A lone arginine stands among tyrosines on the strands of this binding site, with acidic side chains and glycine-rich loops nearby. The target is a WGR domain-containing protein, or possibly one domain of it, from an unclassified Caudoviricetes virus.

Target: MTHMREYKPRRASKRWLDGDCPAGVLAIFDNPKFGDRYTVFYAEVITYEGDRHKYIGYRGMSAAPCDPQGVGLYSEMEAHAAANYRYFNSKKACKWTDLPEAVKNLVRHDLAKDTPPMKLKETE

Starting minibinder: DDLRLRLQNIFLSILRFLKGESPRVSREEVRRELRRIFRDPEKLRIMVEAARGEPKIAQVFRRALREAKTEEDIERLIDELLSIYEDD

This is the structural model for those sequences.
């Protein structure tokens, strides 16, 4: 495998990660044209046995990601792909304090130690 | 092609979940996303392409594209997909 560029996850500045933003948040983006409008990248670098790539976790979320009609599947991408996303979407950077509370709560849930996987609200 | 890229990443997340490699992803989240995909022929066609390296998964998406007419069909096909790597 050709050597890939090593991605070192640097948190976005306090201009964006403001208020009570958790330390585990790497970067936040808002693209109002998409149903998965809010994208939150996590700072933890993820590795898998037998896979030499490094991964960054993220969620692309609607405003109510835990509702039955919400969007918010947890995903992972290679660290270099995450760096590319941040480069191409740099003008869509978003403040933590501008996120919907339900989005913040899901992020807080993801970052809490020993927390079981997210549960969706029951449909009618 | 933003939709294609997003669905490719969603497929990889689902694949890792199916293989037991994704502890933060719940079965409920995966089923919600699969319902969205199975209800939308454009998304299904993209998922068939994304799954070309996983023949068993790709076949379930192809069958959904041709045969899924009701919500009961969709739930049955999702159950089949979720069981591909289960060893009983």
């Amino acid at each position: 495998m050709t050597h890939m560029r090593e991605y070192k996850p640097r948190r976005a500045s306090k201009r964006w990660l403001d208020g009570d933003c958790p330390a585990g948040v790497l970067a936040i983006f808002d693209n109002p044209k998409f149903g998965d409008r809010y994208t939150v990248f996590y700072a933890e670098v993820i590795t898998y046995e037998g896979d030499r790539h490094k991964y960054i976790g993220y969620r692309g979320m609607s405003a109510a990601p835990c509702d039955p009609q919400g969007v918010g599947l947890y995903s992972e991408m290679e660290a270099h792909a995450a760096a590319n996303y941040r480069y191409f979407n740099s003008k869509k950077a978003c403040k933590w304090t501008d996120l919907p509370e339900a989005v913040k709560n899901l992020v807080r849930h993801d970052l809490a130690k020993d927390t079981p996987p997210m549960k969706l609200k029951e449909t009618e | 092609d933003d939709l294609r890229l997003r669905l490719q990443n969603i497929f990889l997340s689902i694949l890792r979940f199916l293989k037991g490699e994704s502890p933060r992803v719940s079965r409920e989240e995966v089923r919600r996303e699969l319902r969205r995909i199975f209800r939308d022929p454009e998304k299904l066609r993209i998922m068939v392409e994304a799954a070309r390296g996983e023949p068993k998964i790709a076949q379930v998406f192809r069958r959904a594209l041709r045969e899924a007419k009701t919500e009961e069909d969709i739930e049955r096909l999702i159950d089949e997909l979720l069981s591909i790597y289960e060893d009983d």

Every structure and binding verdict here is computed, and none is measured. Each mutant changes one binder residue in the template, the best design so far, and replaces that template only if it fares better.

Problem: Suppose E21M is introduced into the binder's loop. What happens to binding?

Solution: It probably weakens. E21 only grazes target Y48, and the mutant cannot be placed reliably, so the contacts offer no explanation.

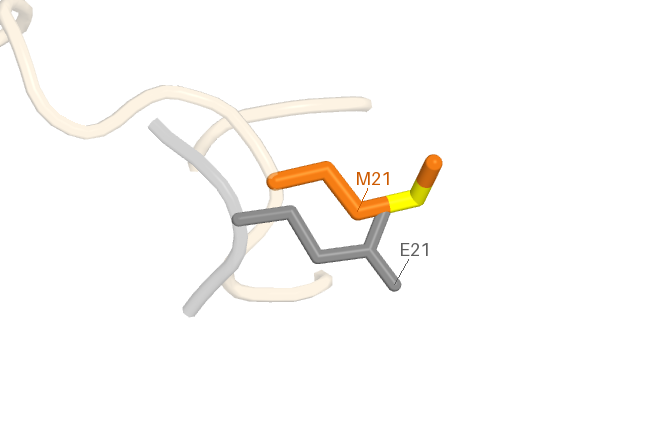
E21M, with the old side chain gray and the new one orange; target residues, blue in these close-ups, are too distant to draw here. The close-ups each come from a single predicted structure, whose polar contacts are dashed; the discussion ignores those that don't recur across predictions.

Problem: Does R32E, in helix 2, make the binder stick better?

Solution: No, predicted binding is worse. R32 rests against target L120, while the mutant has no dependable pose. A shorter, negative side chain may suit this spot poorly.

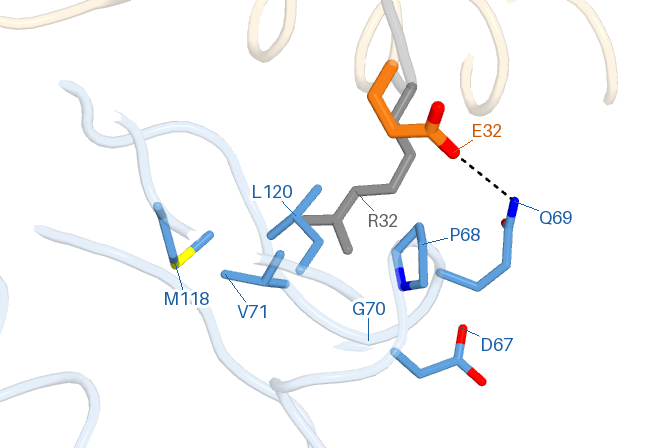
R32E beside target D67 to V71, M118 and L120.

Problem: How does N9K, in helix 1, change binding?

Solution: It erodes predicted binding. N9 lightly brushes target Y58, S75 and M77. The mutant's placement is uncertain, but lysine may fit less well than a compact, neutral amide.

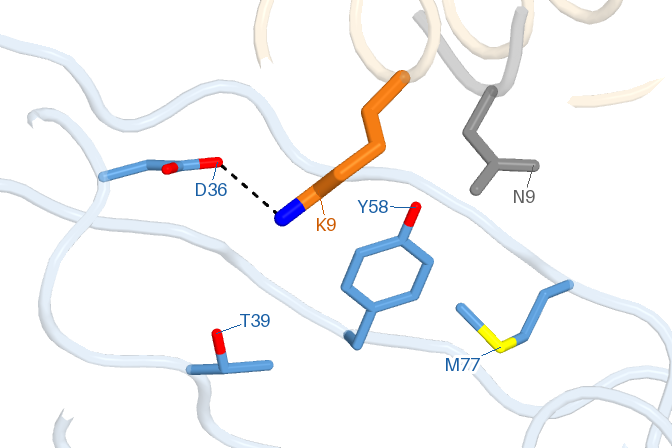
N9K with target D36, T39, Y58 and M77.

Problem: Does V30A, in helix 2, push affinity up or down?

Solution: Down, by prediction. V30 scarcely reaches target L73, and no trustworthy pose emerges with alanine, leaving the cause unclear.

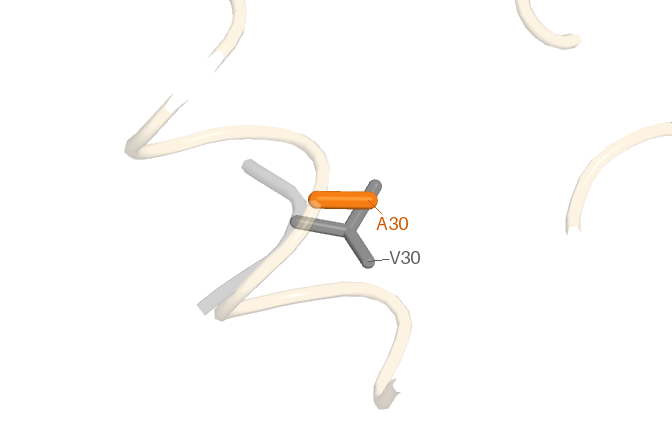
V30A, with no target residue near enough to draw.

Problem: Is L3R, early in helix 1, a gain, a loss or a wash?

Solution: A predicted gain, and L3R joins the template. Neither side chain holds a steady target contact here, so the benefit may be indirect. Binder R6 gains a hydrogen bond to target Y85 and binder R32 settles against G70, while binder D2 leaves F34.

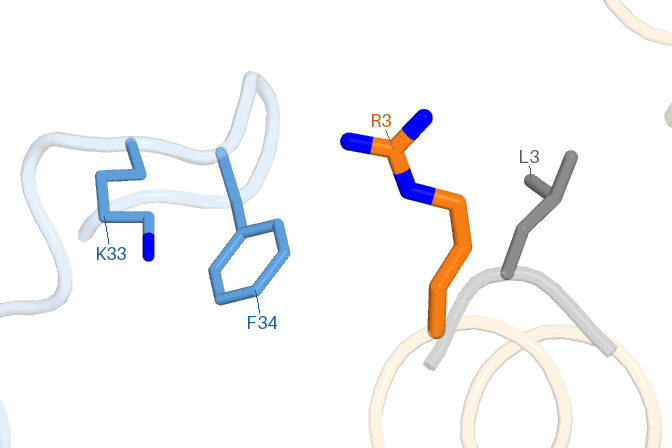
L3R near target K33 and F34.

Problem: Does P23R, in the loop, undermine what the template does well?

Solution: No, it greatly improves predicted binding and is kept. Proline merely skims target P117, whereas arginine forms a salt bridge, a pairing of opposite charges, with E44. Binder R24 also gains contacts with Y42 and R59, and binder V25 with L73, although M118 contacts are lost. The new charge pair and a reseated loop plausibly both help.

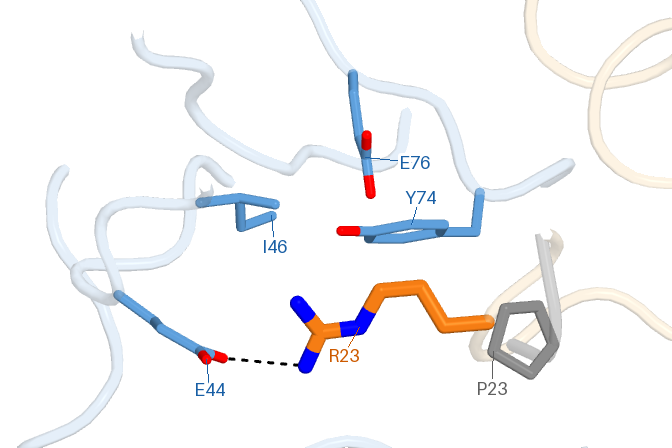
P23R with target E44, I46, Y74 and E76.

Problem: Suppose helix 1 receives L12R. How does binding respond?

Solution: It likely improves, and the template now carries L3R, P23R and L12R. Leucine has no lasting target contact, but arginine hydrogen-bonds to the backbone of target E76. Its long reach and polar tip probably account for the gain.

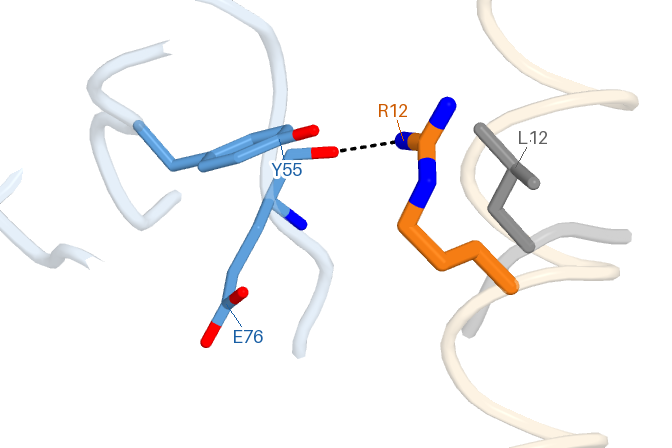
L12R beside target Y55 and E76.

Problem: Does R6Y, in helix 1, tighten the binder's grip?

Solution: No, predicted binding is far worse. R6 makes a salt bridge with target D36 and hydrogen bonds to T39 and Y85. Tyrosine hydrogen-bonds to D36 and leans on Y58, but lacks the charge. The pose shifts, and binder R12 and S13 lose their bonds to the target backbone.

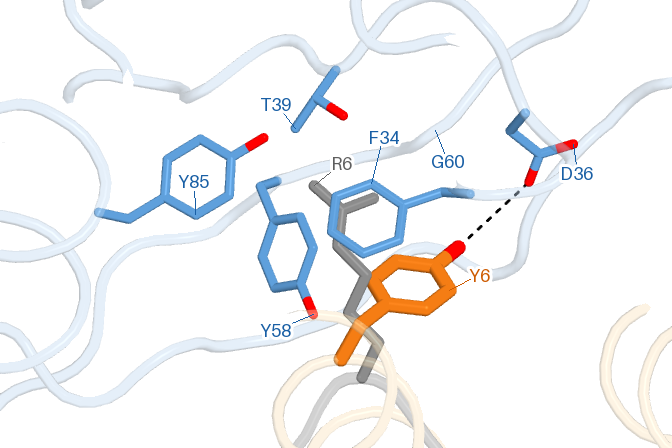
R6Y among target F34, D36, T39, Y58 and Y85.

Problem: What does R6G do at the same position?

Solution: It sharply erodes predicted binding. Glycine retains none of arginine's contacts, and binder R16 loses its hydrogen bond to target Y48. Together with R6Y, this suggests a need for a positive side chain that can donate hydrogen bonds.

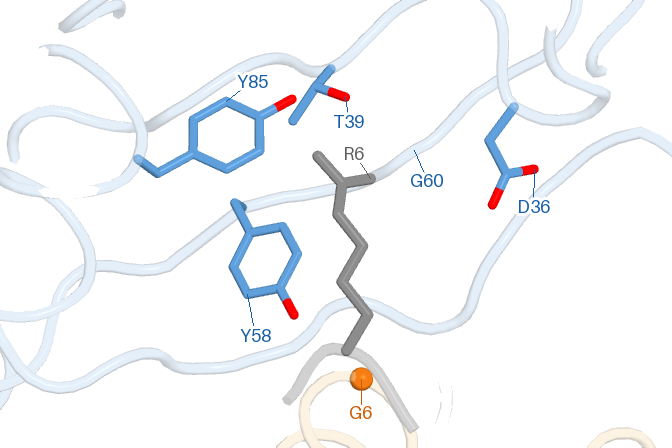
R6G with target D36, T39, Y58 and Y85.

Problem: Which way does N9P, in helix 1, move affinity?

Solution: Down, in the model. In this template, N9 hydrogen-bonds to target Y58 and lies against M77; proline only rests on Y58. Proline also tends to disturb helices, but the setback with lysine suggests that asparagine's own fit matters.

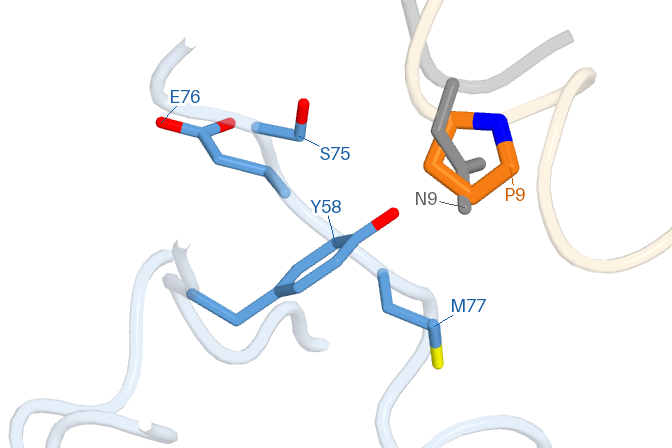
N9P with target Y58, S75, E76 and M77.

Problem: Gain, loss or wash for S26F, in the loop?

Solution: A large predicted loss. Serine hardly meets target P117 and M118, while phenylalanine presses against H109 and P117. Yet binder R6 loses its bonds to T39 and Y85, and binder V25 leaves L73. Added bulk may unsettle the wider interface.

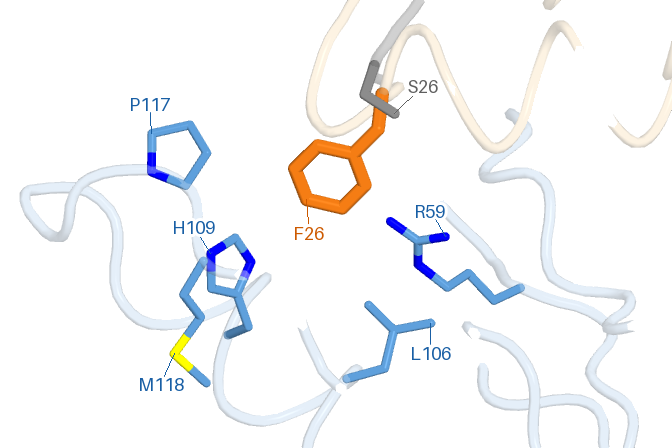
S26F near target R59, H109, P117 and M118.

Problem: Does E29D, in helix 2, undercut the template?

Solution: Yes, predicted binding falls. E29 forms a salt bridge with target R59 and touches L120, whereas aspartate only brushes L73. The charge is unchanged, so the side chain, one carbon shorter, probably lacks the reach.

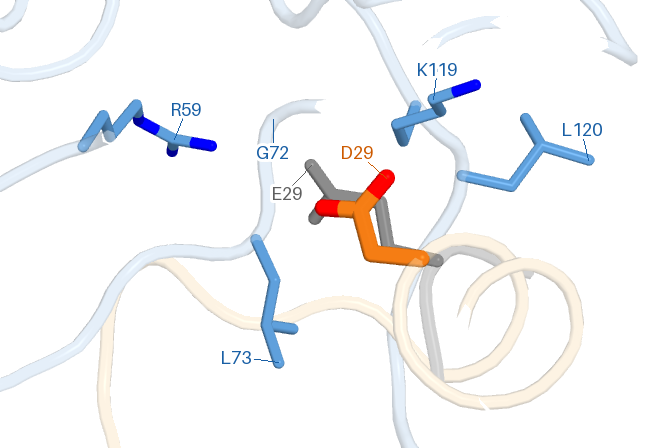
E29D with target R59, L73 and L120.

Problem: Suppose R36E goes into helix 2. What becomes of binding?

Solution: It probably weakens greatly. R36 hydrogen-bonds to the backbone of target Q69 and G70, and glutamate finds no stable partner. Backbone carbonyl oxygens need hydrogen-bond donors, which arginine offers and glutamate does not.

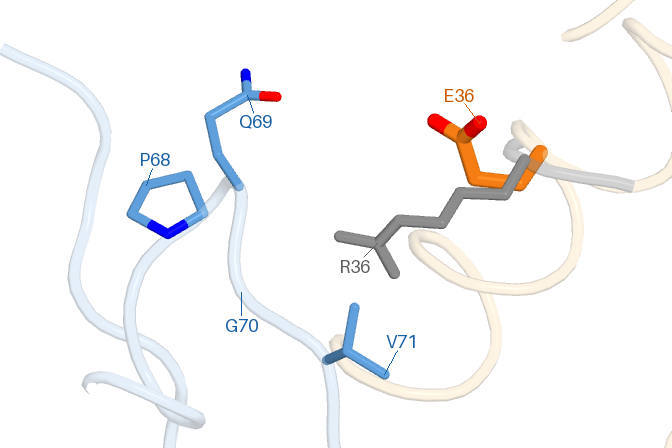
R36E beside target P68 to V71.

Problem: Does D2V, at the start of helix 1, help the binder hold on?

Solution: No, predicted binding is much worse. Neither residue steadily touches the target in this background. Binder R24 trades packing on target Y42 for a hydrogen bond to Y74, but the contacts do not explain so large a drop.

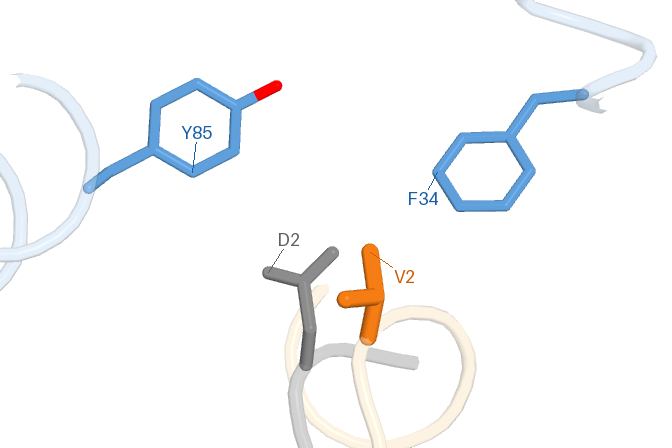
D2V near target F34 and Y85.

Problem: How does S26I, in the loop, affect binding?

Solution: It severely erodes predicted binding. Isoleucine turns serine's faint contact with target M118 into packing, but binder R6 loses its links to D36, T39 and Y85. As with phenylalanine, a local gain seems to cost more elsewhere.

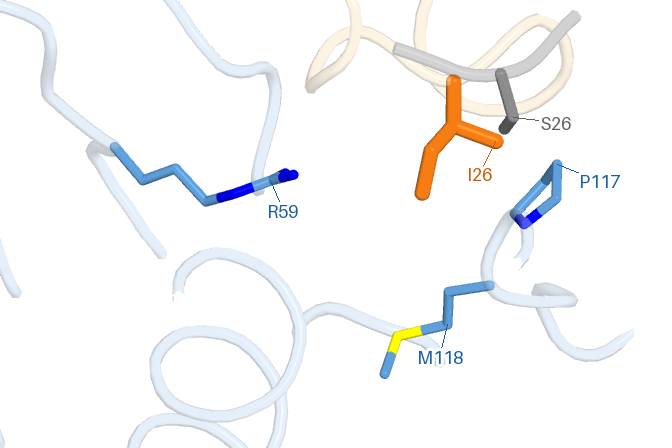
S26I with target R59, P117 and M118.

Problem: Does R32Y, in helix 2, raise or lower affinity?

Solution: It lowers predicted affinity steeply. R32 hydrogen-bonds to the backbone of target P65, D67 and G70. Tyrosine bonds to the backbone of P68 and Q69 instead and still touches L120, while binder R23 loses its salt bridge to E44. Given R32E too, this target loop appears to favor arginine's flexible, positive donor group.

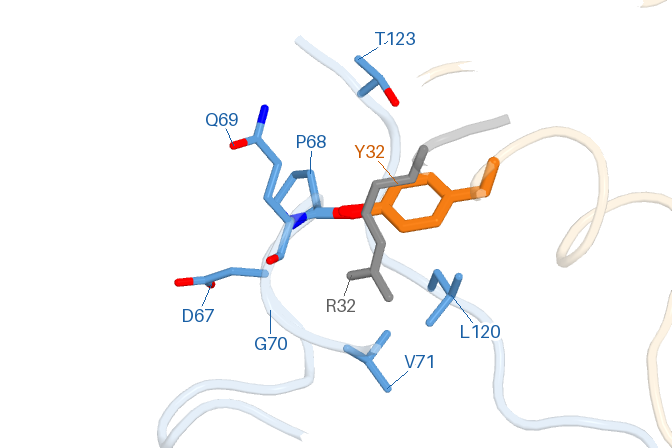
R32Y with target D67 to V71 and L120.

Problem: Is R16N, in helix 1, a gain, a loss or a wash?

Solution: A heavy predicted loss. R16 lies against target Y48, hydrogen-bonds to it and forms a salt bridge with E76. Asparagine, probably too short and lacking a charge, only grazes them. Binder R12 also loses its bond to E76.

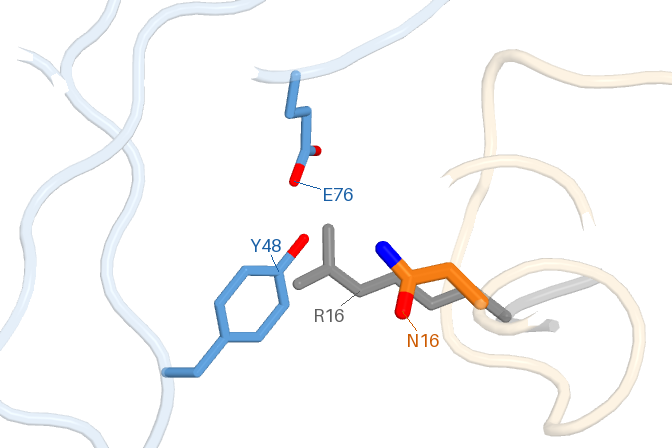
R16N beside target Y48 and E76.

Problem: Does S26E, in the loop, compromise the template?

Solution: Yes, predicted binding drops sharply. Glutamate settles on target P117, which serine scarcely reaches, but binder R6 loses T39, binder V25 loses L73 and binder E28 loses its bond to L120. Aromatic, branched and acidic replacements all fare poorly, suggesting that serine's small size or its hydroxyl matters.

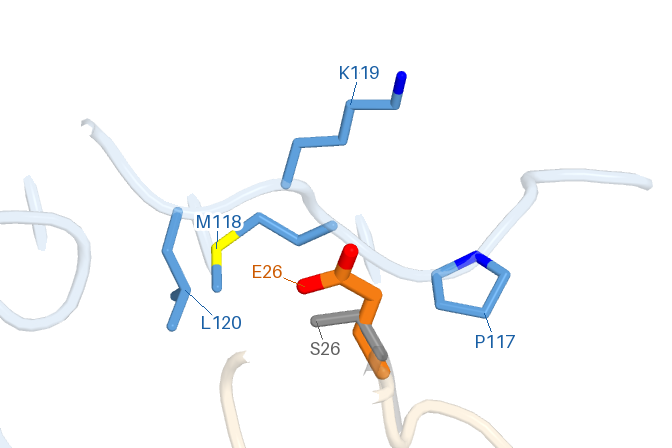
S26E near target P117 to L120.

Problem: Suppose the loop takes V25F. What happens to binding?

Solution: It likely becomes far weaker. V25 nestles against target L73 and Y74. No convincing pose is found for the mutant, so crowding by the larger ring remains a guess.

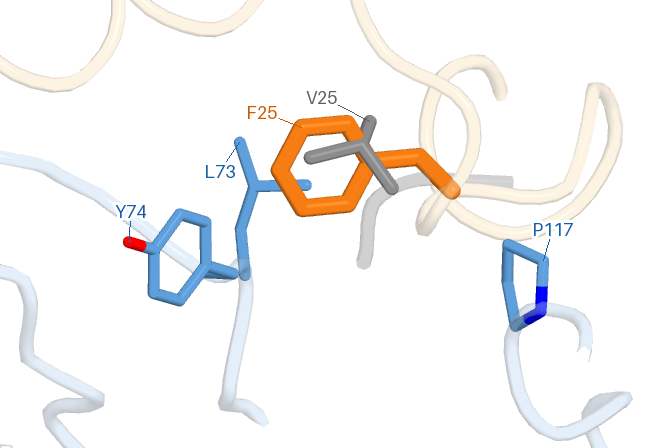
V25F laid onto the template's pose, with target L73, Y74 and P117.

The best design combines L3R, P23R and L12R. It is predicted to bind far better than the start, with a confidently modelled interface.

Final minibinder: DDRRLRLQNIFRSILRFLKGESRRVSREEVRRELRRIFRDPEKLRIMVEAARGEPKIAQVFRRALREAKTEEDIERLIDELLSIYEDD

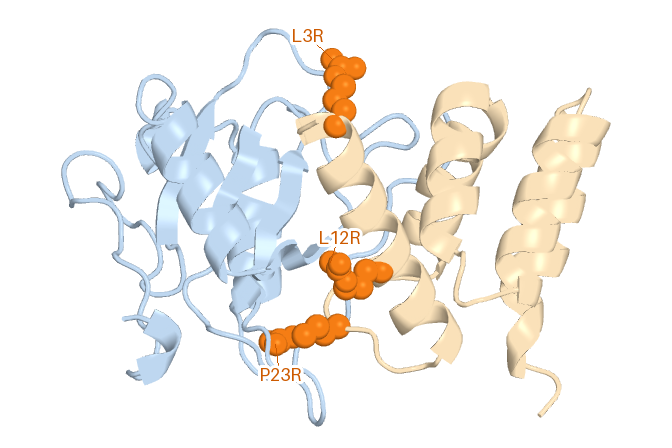
The final complex, with the target pale blue, the binder pale orange and the changed side chains as orange spheres.

The predictions favor arginines that reach this target's acidic side chains and exposed backbone. On binder helix 1, R6 serves target D36, T39 and Y85, while R12 and R16 meet E76. Binder R3 ends up against F34, and the neutral amide of N9 suits Y58. In the binder's loop, R23 pairs with E44, R24 lies against Y42, Y74 and D110, and compact, nonpolar V25 fits L73 and Y74. On helix 2, R32 and R36 bond to the target backbone between P65 and G70, while position 29 needs an acid long enough to reach R59.

The predictions disfavor replacing binder R6, R16, R32 or R36 with the shorter, acidic or aromatic residues tried, and enlarging V25 or S26. They also favor keeping D2, E21 and V30, a reminder that a residue with little target contact is not necessarily free to change.